# Mutating a minibinder against ribosome-binding factor A

The target is ribosome-binding factor A from Burkholderiales.

Target sequence: MAKKPATDRTVRISEQIKKDVSILIQREMRDPRIGLVTIQEVQLTPDYAHAKLFFTVLGADAPTTEKVLNESAGFLRNHLFKMLRIHTVPSLHFVFDSSLEKAIELSSLIDQANSTPPVQD

Starting binder sequence: QSLLERRVRKALRFMRRNGASPEMFEAYLMAFRAVGPDADEDDDEIAIAQLRRLPGFDERIFRRFLRFMRQ

A model of the two together, with the target as the first chain:
Amino acid sequence: MAKKPATDRTVRISEQIKKDVSILIQREMRDPRIGLVTIQEVQLTPDYAHAKLFFTVLGADAPTTEKVLNESAGFLRNHLFKMLRIHTVPSLHFVFDSSLEKAIELSSLIDQANSTPPVQD
Amino acid sequence: QSLLERRVRKALRFMRRNGASPEMFEAYLMAFRAVGPDADEDDDEIAIAQLRRLPGFDERIFRRFLRFMRQ
């Protein structure tokens, strides 16, 4: 059976969290162990209690960045309460998104295969 | 994952023409994927502010990249 699409309200809230967390990380995170973090997607539970934030990172180790972000999740959530002025902000859980790296690797391999090879019999 | 792979290949075409480093290419893609094809001016400015932290970032090239990807 096909999955039901997310509701319009869930999509709006997810996009708002994505924007606000991106701003918070940029402005408030000072830990030198994280690199340039980009939030790629936010998946919100239907009850709005939990948000999973998929991220990519440049200039830092992905497992280390994931650990630091999750250790800072409470700090970030408290700032979201102040920014959004809403009664309920979900708990935050950060997960590294390797799909972009894999897509780049596959696309580069395909491009190499389609190039004129330097040696042919 | 077909859509993501197609967007990566499109970005590769642009970045090869502009001689971008592998790190800058990844940064442009990370930012574009996060912002999305229907982003407004404010979303683009958030991405630009983040990317300014990278050495050698050229905002004019990135804005051209965004226009290219949205065609």

All structures and effects described here are predictions from a structural model, unverified by experiment.

## 1. Position 34

The first step changes A to V at position 34, in the binder's second helix, where the backbone hydrogen-bonds to target K18. The mutant is classified as affinity-reducing in the prediction. It has no reliable pose, so any explanation is tentative, but branched valine may need more room than this site offers.

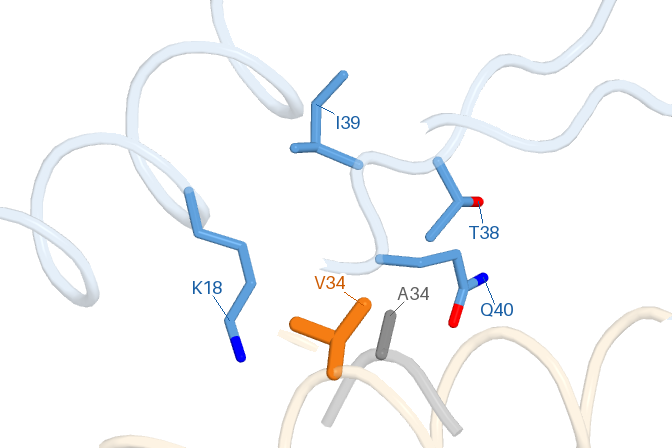
A to V at position 34 near target K18, T38 and Q40, with the old side chain gray, the new one orange and target residues blue. In every panel, a dashed line is a polar contact in that particular model; the text follows the consensus of the predictions, so the two can differ.

## 2. Positions 4, 23 and 50

This step combines L to K at position 4, E to R at position 23 and Q to S at position 50. In the first helix, L4 rests on target S99, L100 and A103. E23 grazes target L58, while Q50, in the third helix, lies against target Q26 and hydrogen-bonds to the backbone of V37.

The result is a much worse predicted binder, with no dependable placement. Lysine may suit the largely nonpolar patch poorly, and serine may fall short of V37, but the effects cannot be separated.

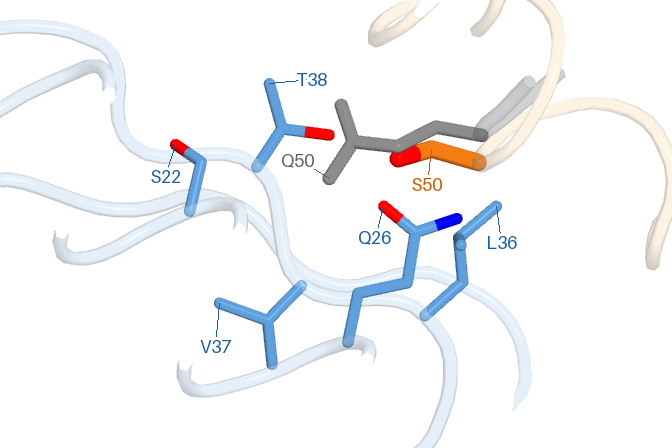
Q to S at position 50, with target Q26, L36 and V37.

## 3. Positions 9, 16 and 30

The mutations are R to Y at position 9, R to K at position 16 and M to F at position 30. R9 touches target S107, and R16 forms a salt bridge with target D111. M30 nestles among target T38, T56, V57, L58 and L100, its backbone bonded to Q40.

In short, binding is likely much worse. The model cannot settle on a complex. A rigid ring may not fit where methionine bends, although either other mutation could contribute.

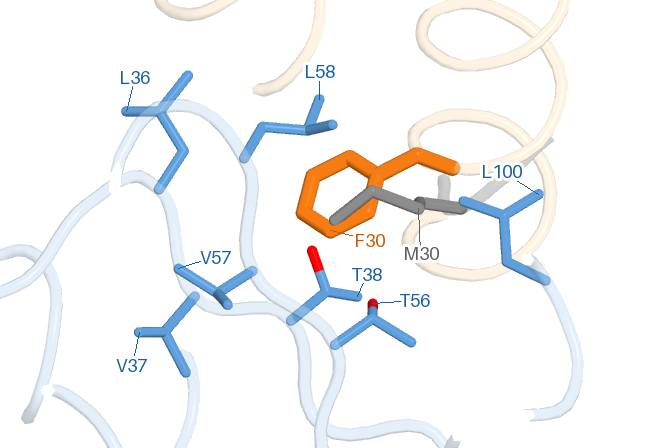
M to F at position 30, with target T38, T56, L58 and L100.

## 4. Positions 4, 8 and 34

Here L to K at position 4 accompanies V to L at position 8 and A to I at position 34. L4 and V8 together cover the target from S99 to S107, with V8 against A103 and I104, and A34 bonds to target K18.

The predicted classification is strongly affinity-reducing, and the pose is uncertain. Crowding at position 34 would agree with step 1, but the other mutations may also matter.

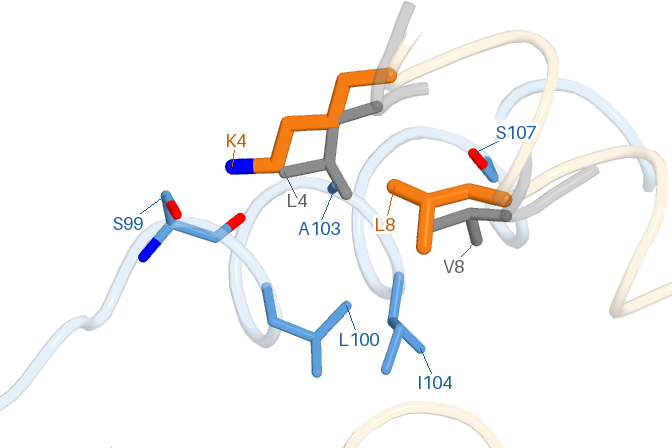
V to L at position 8 and L to K at position 4, overlaid on the earlier pose beside target L100, A103 and I104.

## 5. Position 34

A single mutation, A to L at position 34, replaces the small residue whose backbone meets target K18. This gives a far worse binder in the model, without a credible pose. Leucine branches farther from the backbone than valine does, so size, more than the place of branching, is the probable difficulty.

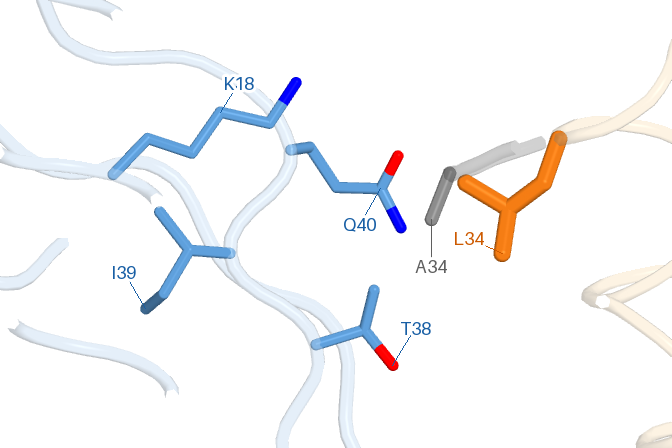
A to L at position 34, with target K18, T38, I39 and Q40.

## 6. Position 33

The next mutation is R to Y at position 33. This second-helix arginine lies along target Q40, pairs with D97 and hydrogen-bonds to S99. Put briefly, binding is likely worse. No trustworthy complex emerges to show why, though tyrosine's long, rigid ring may be hard to accommodate.

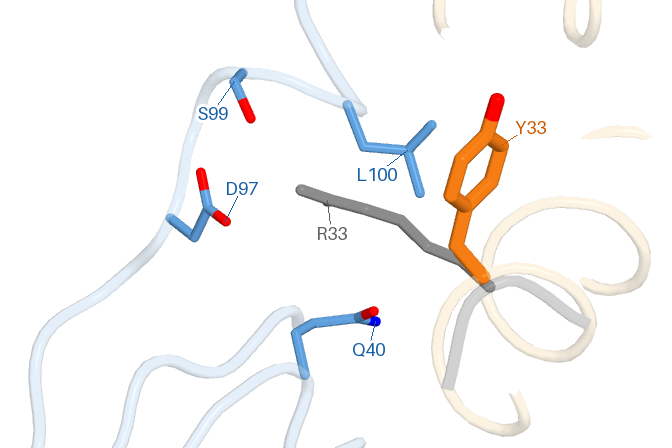
R to Y at position 33, with target Q40, D97 and S99.

## 7. Positions 27, 29 and 34

The second helix receives A to Y at position 27, L to W at position 29 and A to Y at position 34. A27 only brushes target L58, L29 sits on target L100 and I104, and A34 bonds to target K18.

The mutant ranks as strongly affinity-reducing in the calculation, which finds no convincing arrangement. Together, the aromatic rings probably overfill this face of the helix.

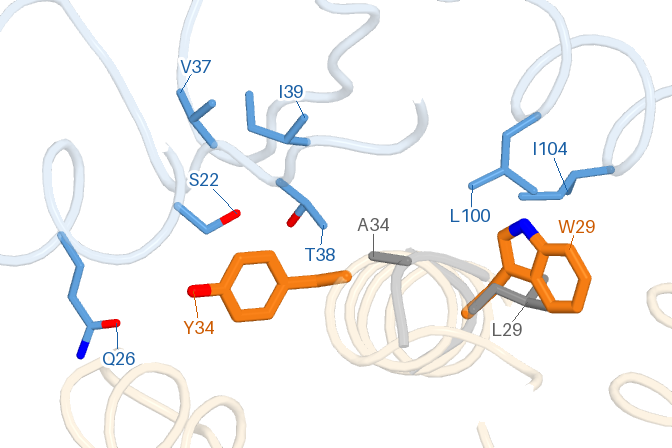
A to Y at position 34 and L to W at position 29, overlaid on the earlier pose near target T38, L100 and I104.

## 8. Position 50

Changing Q to N at position 50 shortens the side chain that touches target Q26 and hydrogen-bonds to the V37 backbone. The prediction is a much better binder, which becomes the current lead.

N50 keeps those interactions and also contacts target L36, while binder R9 leaves target S107. The shorter amide plausibly makes the same hydrogen bond with a snugger fit and less flexibility to give up.

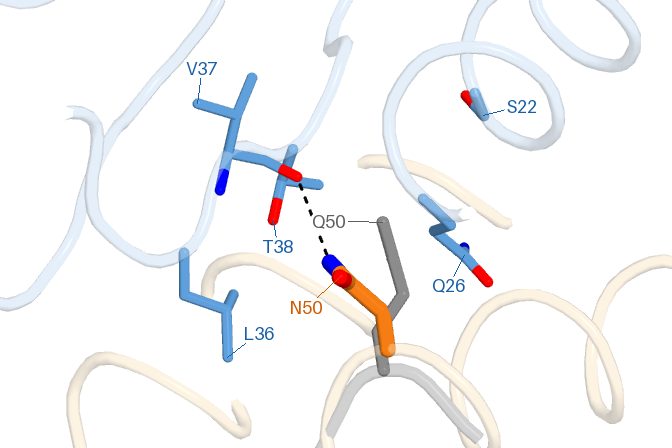
Q to N at position 50, with target Q26, L36 and V37.

## 9. Positions 26, 30 and 50

The current lead takes E to L at position 26, M to I at position 30 and N to Q at position 50. Binder E26 rests on target L58, M30 fills the site around target T56, and N50 meets target Q26, L36 and V37.

In brief, binding is likely far worse. L26 still touches L58, but I30 misses V57, and Q50 merely skims target S22 and Q26 without its hydrogen bond. Binder E23 and L54 also leave L58. Reversing step 8 probably explains part of the loss.

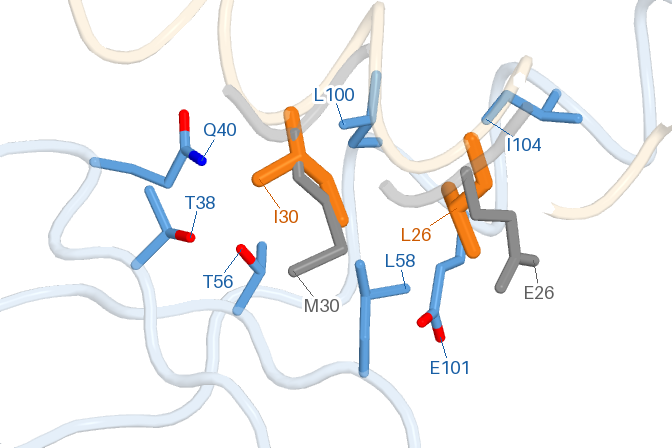
M to I at position 30 and E to L at position 26, with target T38, T56, L58 and L100.

## 10. Position 31

This step changes A to L at position 31, a second-helix residue with no persistent target contact. The computed classification is strongly affinity-reducing.

L31 reaches target T38, but binder N50 loses its packing against target Q26, and binder E26 approaches the similarly charged target E101. The added bulk appears to shift the binder, costing more than the new contact returns.

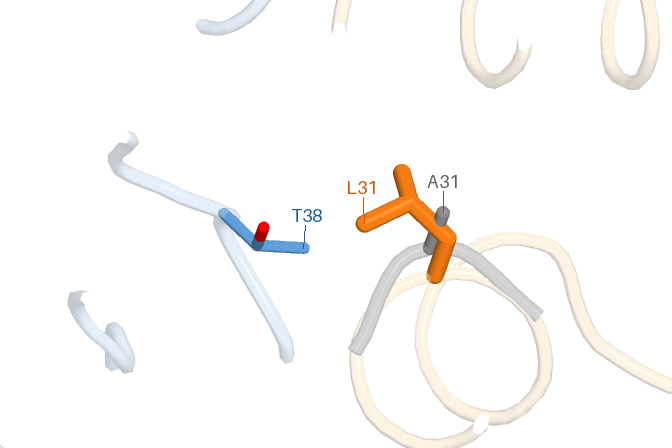
A to L at position 31, with target T38.

## 11. Positions 27, 31 and 33

The mutations are A to V at position 27, A to V at position 31 and R to L at position 33. The alanines make little or no target contact, whereas R33 engages target Q40, D97 and S99.

The model expects a much worse binder and cannot place it reliably. Enlarging position 31 is a suspect after step 10, though it is not isolated here.

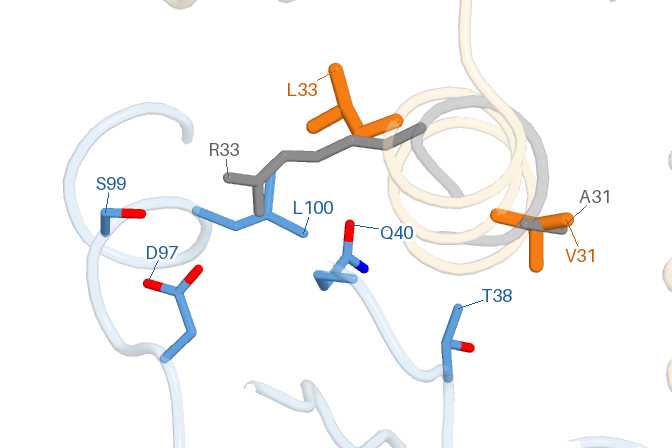
R to L at position 33 and A to V at position 31, with target T38, Q40 and D97.

## 12. Positions 9, 34 and 50

This variant carries R to L at position 9, A to V at position 34 and N to F at position 50. In the current lead, R9 touches target I110, A34 bonds to target K18, and N50 bonds to target V37.

The upshot is likely much worse binding, with an unresolved pose. V34 is already unfavorable alone, and phenylalanine cannot supply the amide's hydrogen bond, so both may contribute.

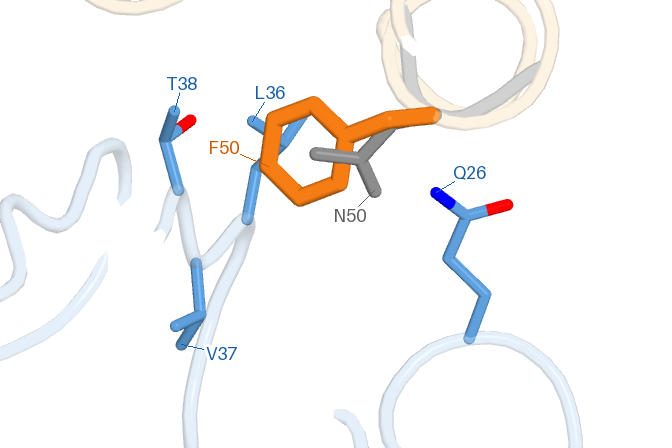
N to F at position 50, overlaid on the earlier pose beside target Q26, L36 and V37.

## 13. Positions 30, 42 and 49

Here M to Q at position 30 joins D to E at position 42 and A to S at position 49. M30 occupies the site lined by target T56, L58 and L100. In the third helix, D42 has no stable partner and A49 just reaches target Q26.

The mutant is predicted to be affinity-enhancing and becomes the current lead. Q30 retains much of the packing and hydrogen-bonds to target T56 and the V57 backbone. E42 forms a salt bridge with target K19, and S49 hydrogen-bonds to target Q26. The A34 backbone gains a bond to target Q40, while binder E23 and L54 lose L58. Better polar pairing probably underlies the gain, but no single mutation can be credited.

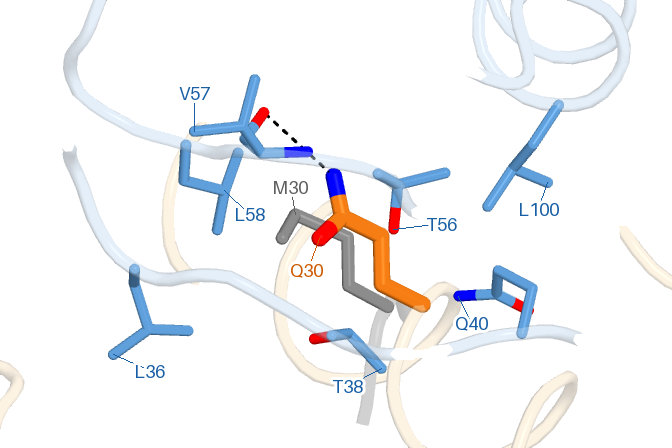
M to Q at position 30, with target T56, V57, L58 and L100.

## 14. Position 26

The mutation E to D at position 26 shortens a binder side chain lying across target L58 and I104. It yields a far worse predicted binder.

D26 scarcely reaches either residue, and binder Q30 also loses L58. Since the charge is unchanged, glutamate's extra methylene probably matters for covering this nonpolar surface. Aspartate is also less favorable in helices.

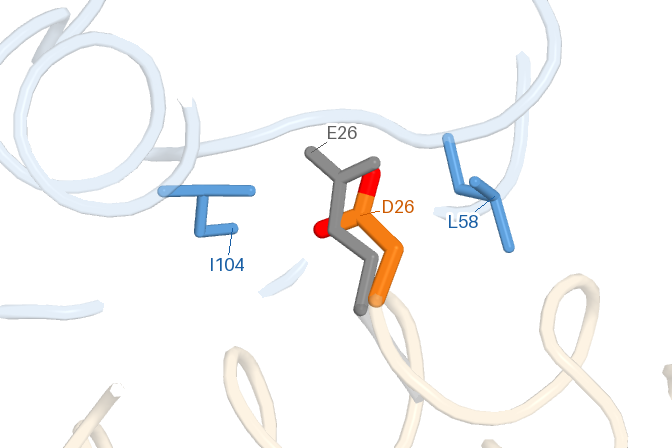
E to D at position 26, with target L58 and I104.

## 15. Positions 33, 49 and 53

This step combines R to A at position 33, S to Y at position 49 and R to V at position 53. R33 contacts target Q40, D97, S99 and L100, while S49 and R53 both meet target Q26.

The short version is that binding is likely much worse. No pose is well supported. Lost packing at positions 33 and 53 or crowding at position 49 could each be responsible.

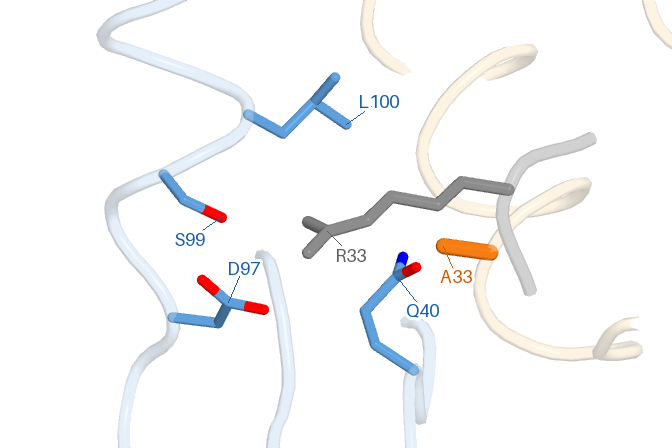
R to A at position 33, overlaid on the earlier pose beside target Q40, D97, S99 and L100.

## 16. Positions 30, 50 and 53

The mutations are Q to L at position 30, N to A at position 50 and R to Q at position 53. Q30 hydrogen-bonds to target T56 and V57, N50 bonds to V37, and R53 leans on target Q26.

The modelled effect is strongly affinity-reducing. L30 keeps the packing but loses the side-chain hydrogen bonds, A50 retains only Q26, and Q53 makes glancing contact with Q26 and L36. Removing both amides likely leaves polar groups on the target's strands without partners.

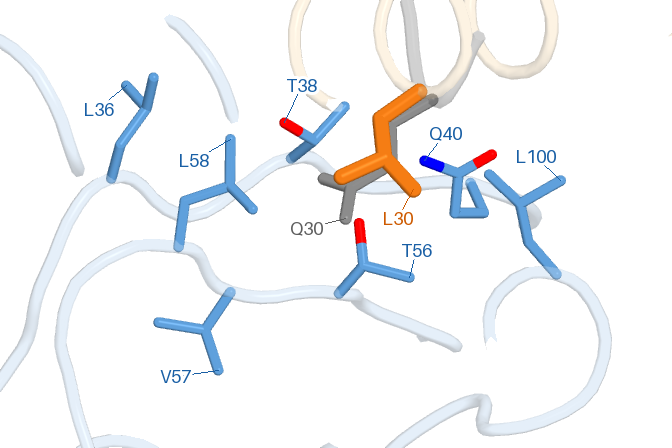
Q to L at position 30, with target T56, V57, L58 and L100.

## 17. Position 33

Changing R to H at position 33 replaces the residue that pairs with target D97, bonds to S99 and rests on Q40 and L100. No appreciable change in binding is predicted, and the current lead stays.

H33 keeps the packing but neither polar interaction. Binder L54 regains target L58, while Q30 loses it and E5 loses target L106. The salt bridge thus seems dispensable, and histidine's smaller ring may fit where tyrosine's does not.

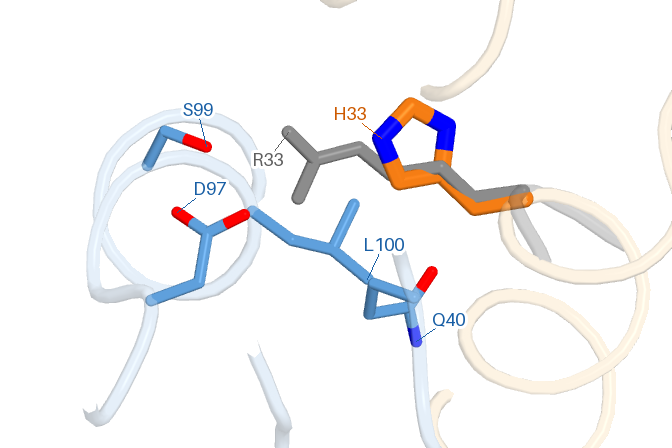
R to H at position 33, with target Q40, D97, S99 and L100.

## 18. Position 43

The mutation D to A at position 43 replaces a third-helix residue that forms a salt bridge with target K19. In short, binding is likely better, and this variant becomes the current lead.

A43 hardly contacts K19. Binder E23 returns to target L58 as Q30 leaves it, and N50 gains a backbone hydrogen bond with target Q26. The contacts do not fully explain the gain. With E42 already serving K19, alanine may ease repulsion within the binder's acidic stretch and stabilize the helix.

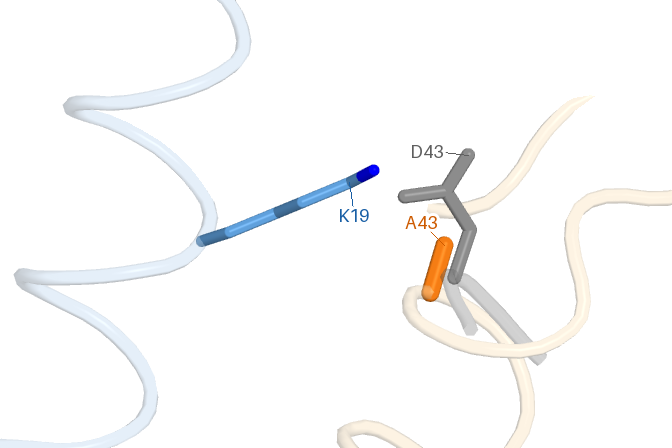
D to A at position 43, with target K19.

## 19. Position 5

This step changes E to M at position 5, a first-helix residue touching target L106. The mutant is classified as roughly affinity-neutral in the prediction and is not carried forward. M5 extends to target A103 and S107 as well, but this probably peripheral packing brings no clear benefit.

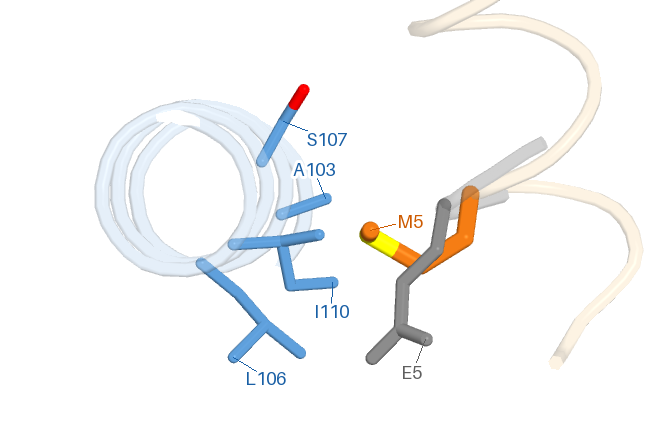
E to M at position 5, with target A103, L106 and S107.

The best design overall comes from step 18 and carries Q30, E42, A43, S49 and N50. It is predicted to bind far better than the starting design, with a confidently modelled interface.

Final binder sequence: QSLLERRVRKALRFMRRNGASPEMFEAYLQAFRAVGPDADEEADEIAISNLRRLPGFDERIFRRFLRFMRQ

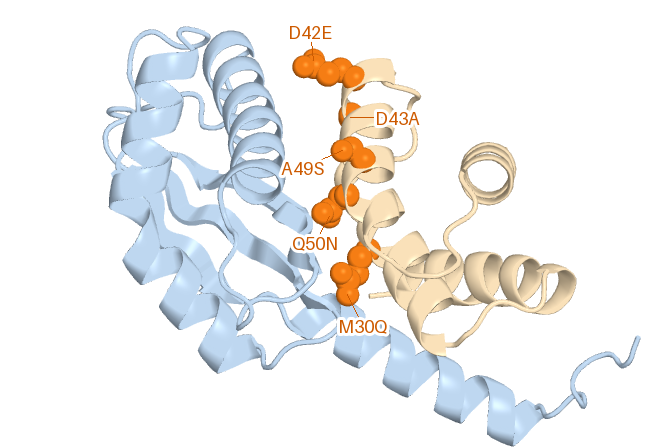
The final complex, with the target pale blue, the binder pale orange and side chains that differ from the start as orange spheres.

The predictions favor a binder that covers the target's nonpolar surface and supplies well-fitted polar partners beside it. Binder L4, V8, F25 and L29 cover target L100, A103 and I104, while I46 meets I23 and L54 meets L36 and L58. Position 26 favors glutamate over the shorter aspartate against L58 and I104.

The clearest single gain is asparagine at position 50, bonding to the target's V37 backbone. Q30 against target T56 and V57, E42 against K19 and S49 against Q26 are favored as a group. R16 pairs with target D111 throughout, though its contribution is never isolated. Position 33 accepts arginine or histidine, and position 43 does better with alanine than aspartate.

The changes to avoid are larger side chains at positions 31 and 34, tyrosine at position 33, and shortening at position 26. In these predictions, an added contact or salt bridge matters less than a side chain whose size lets its neighbors sit well on the target.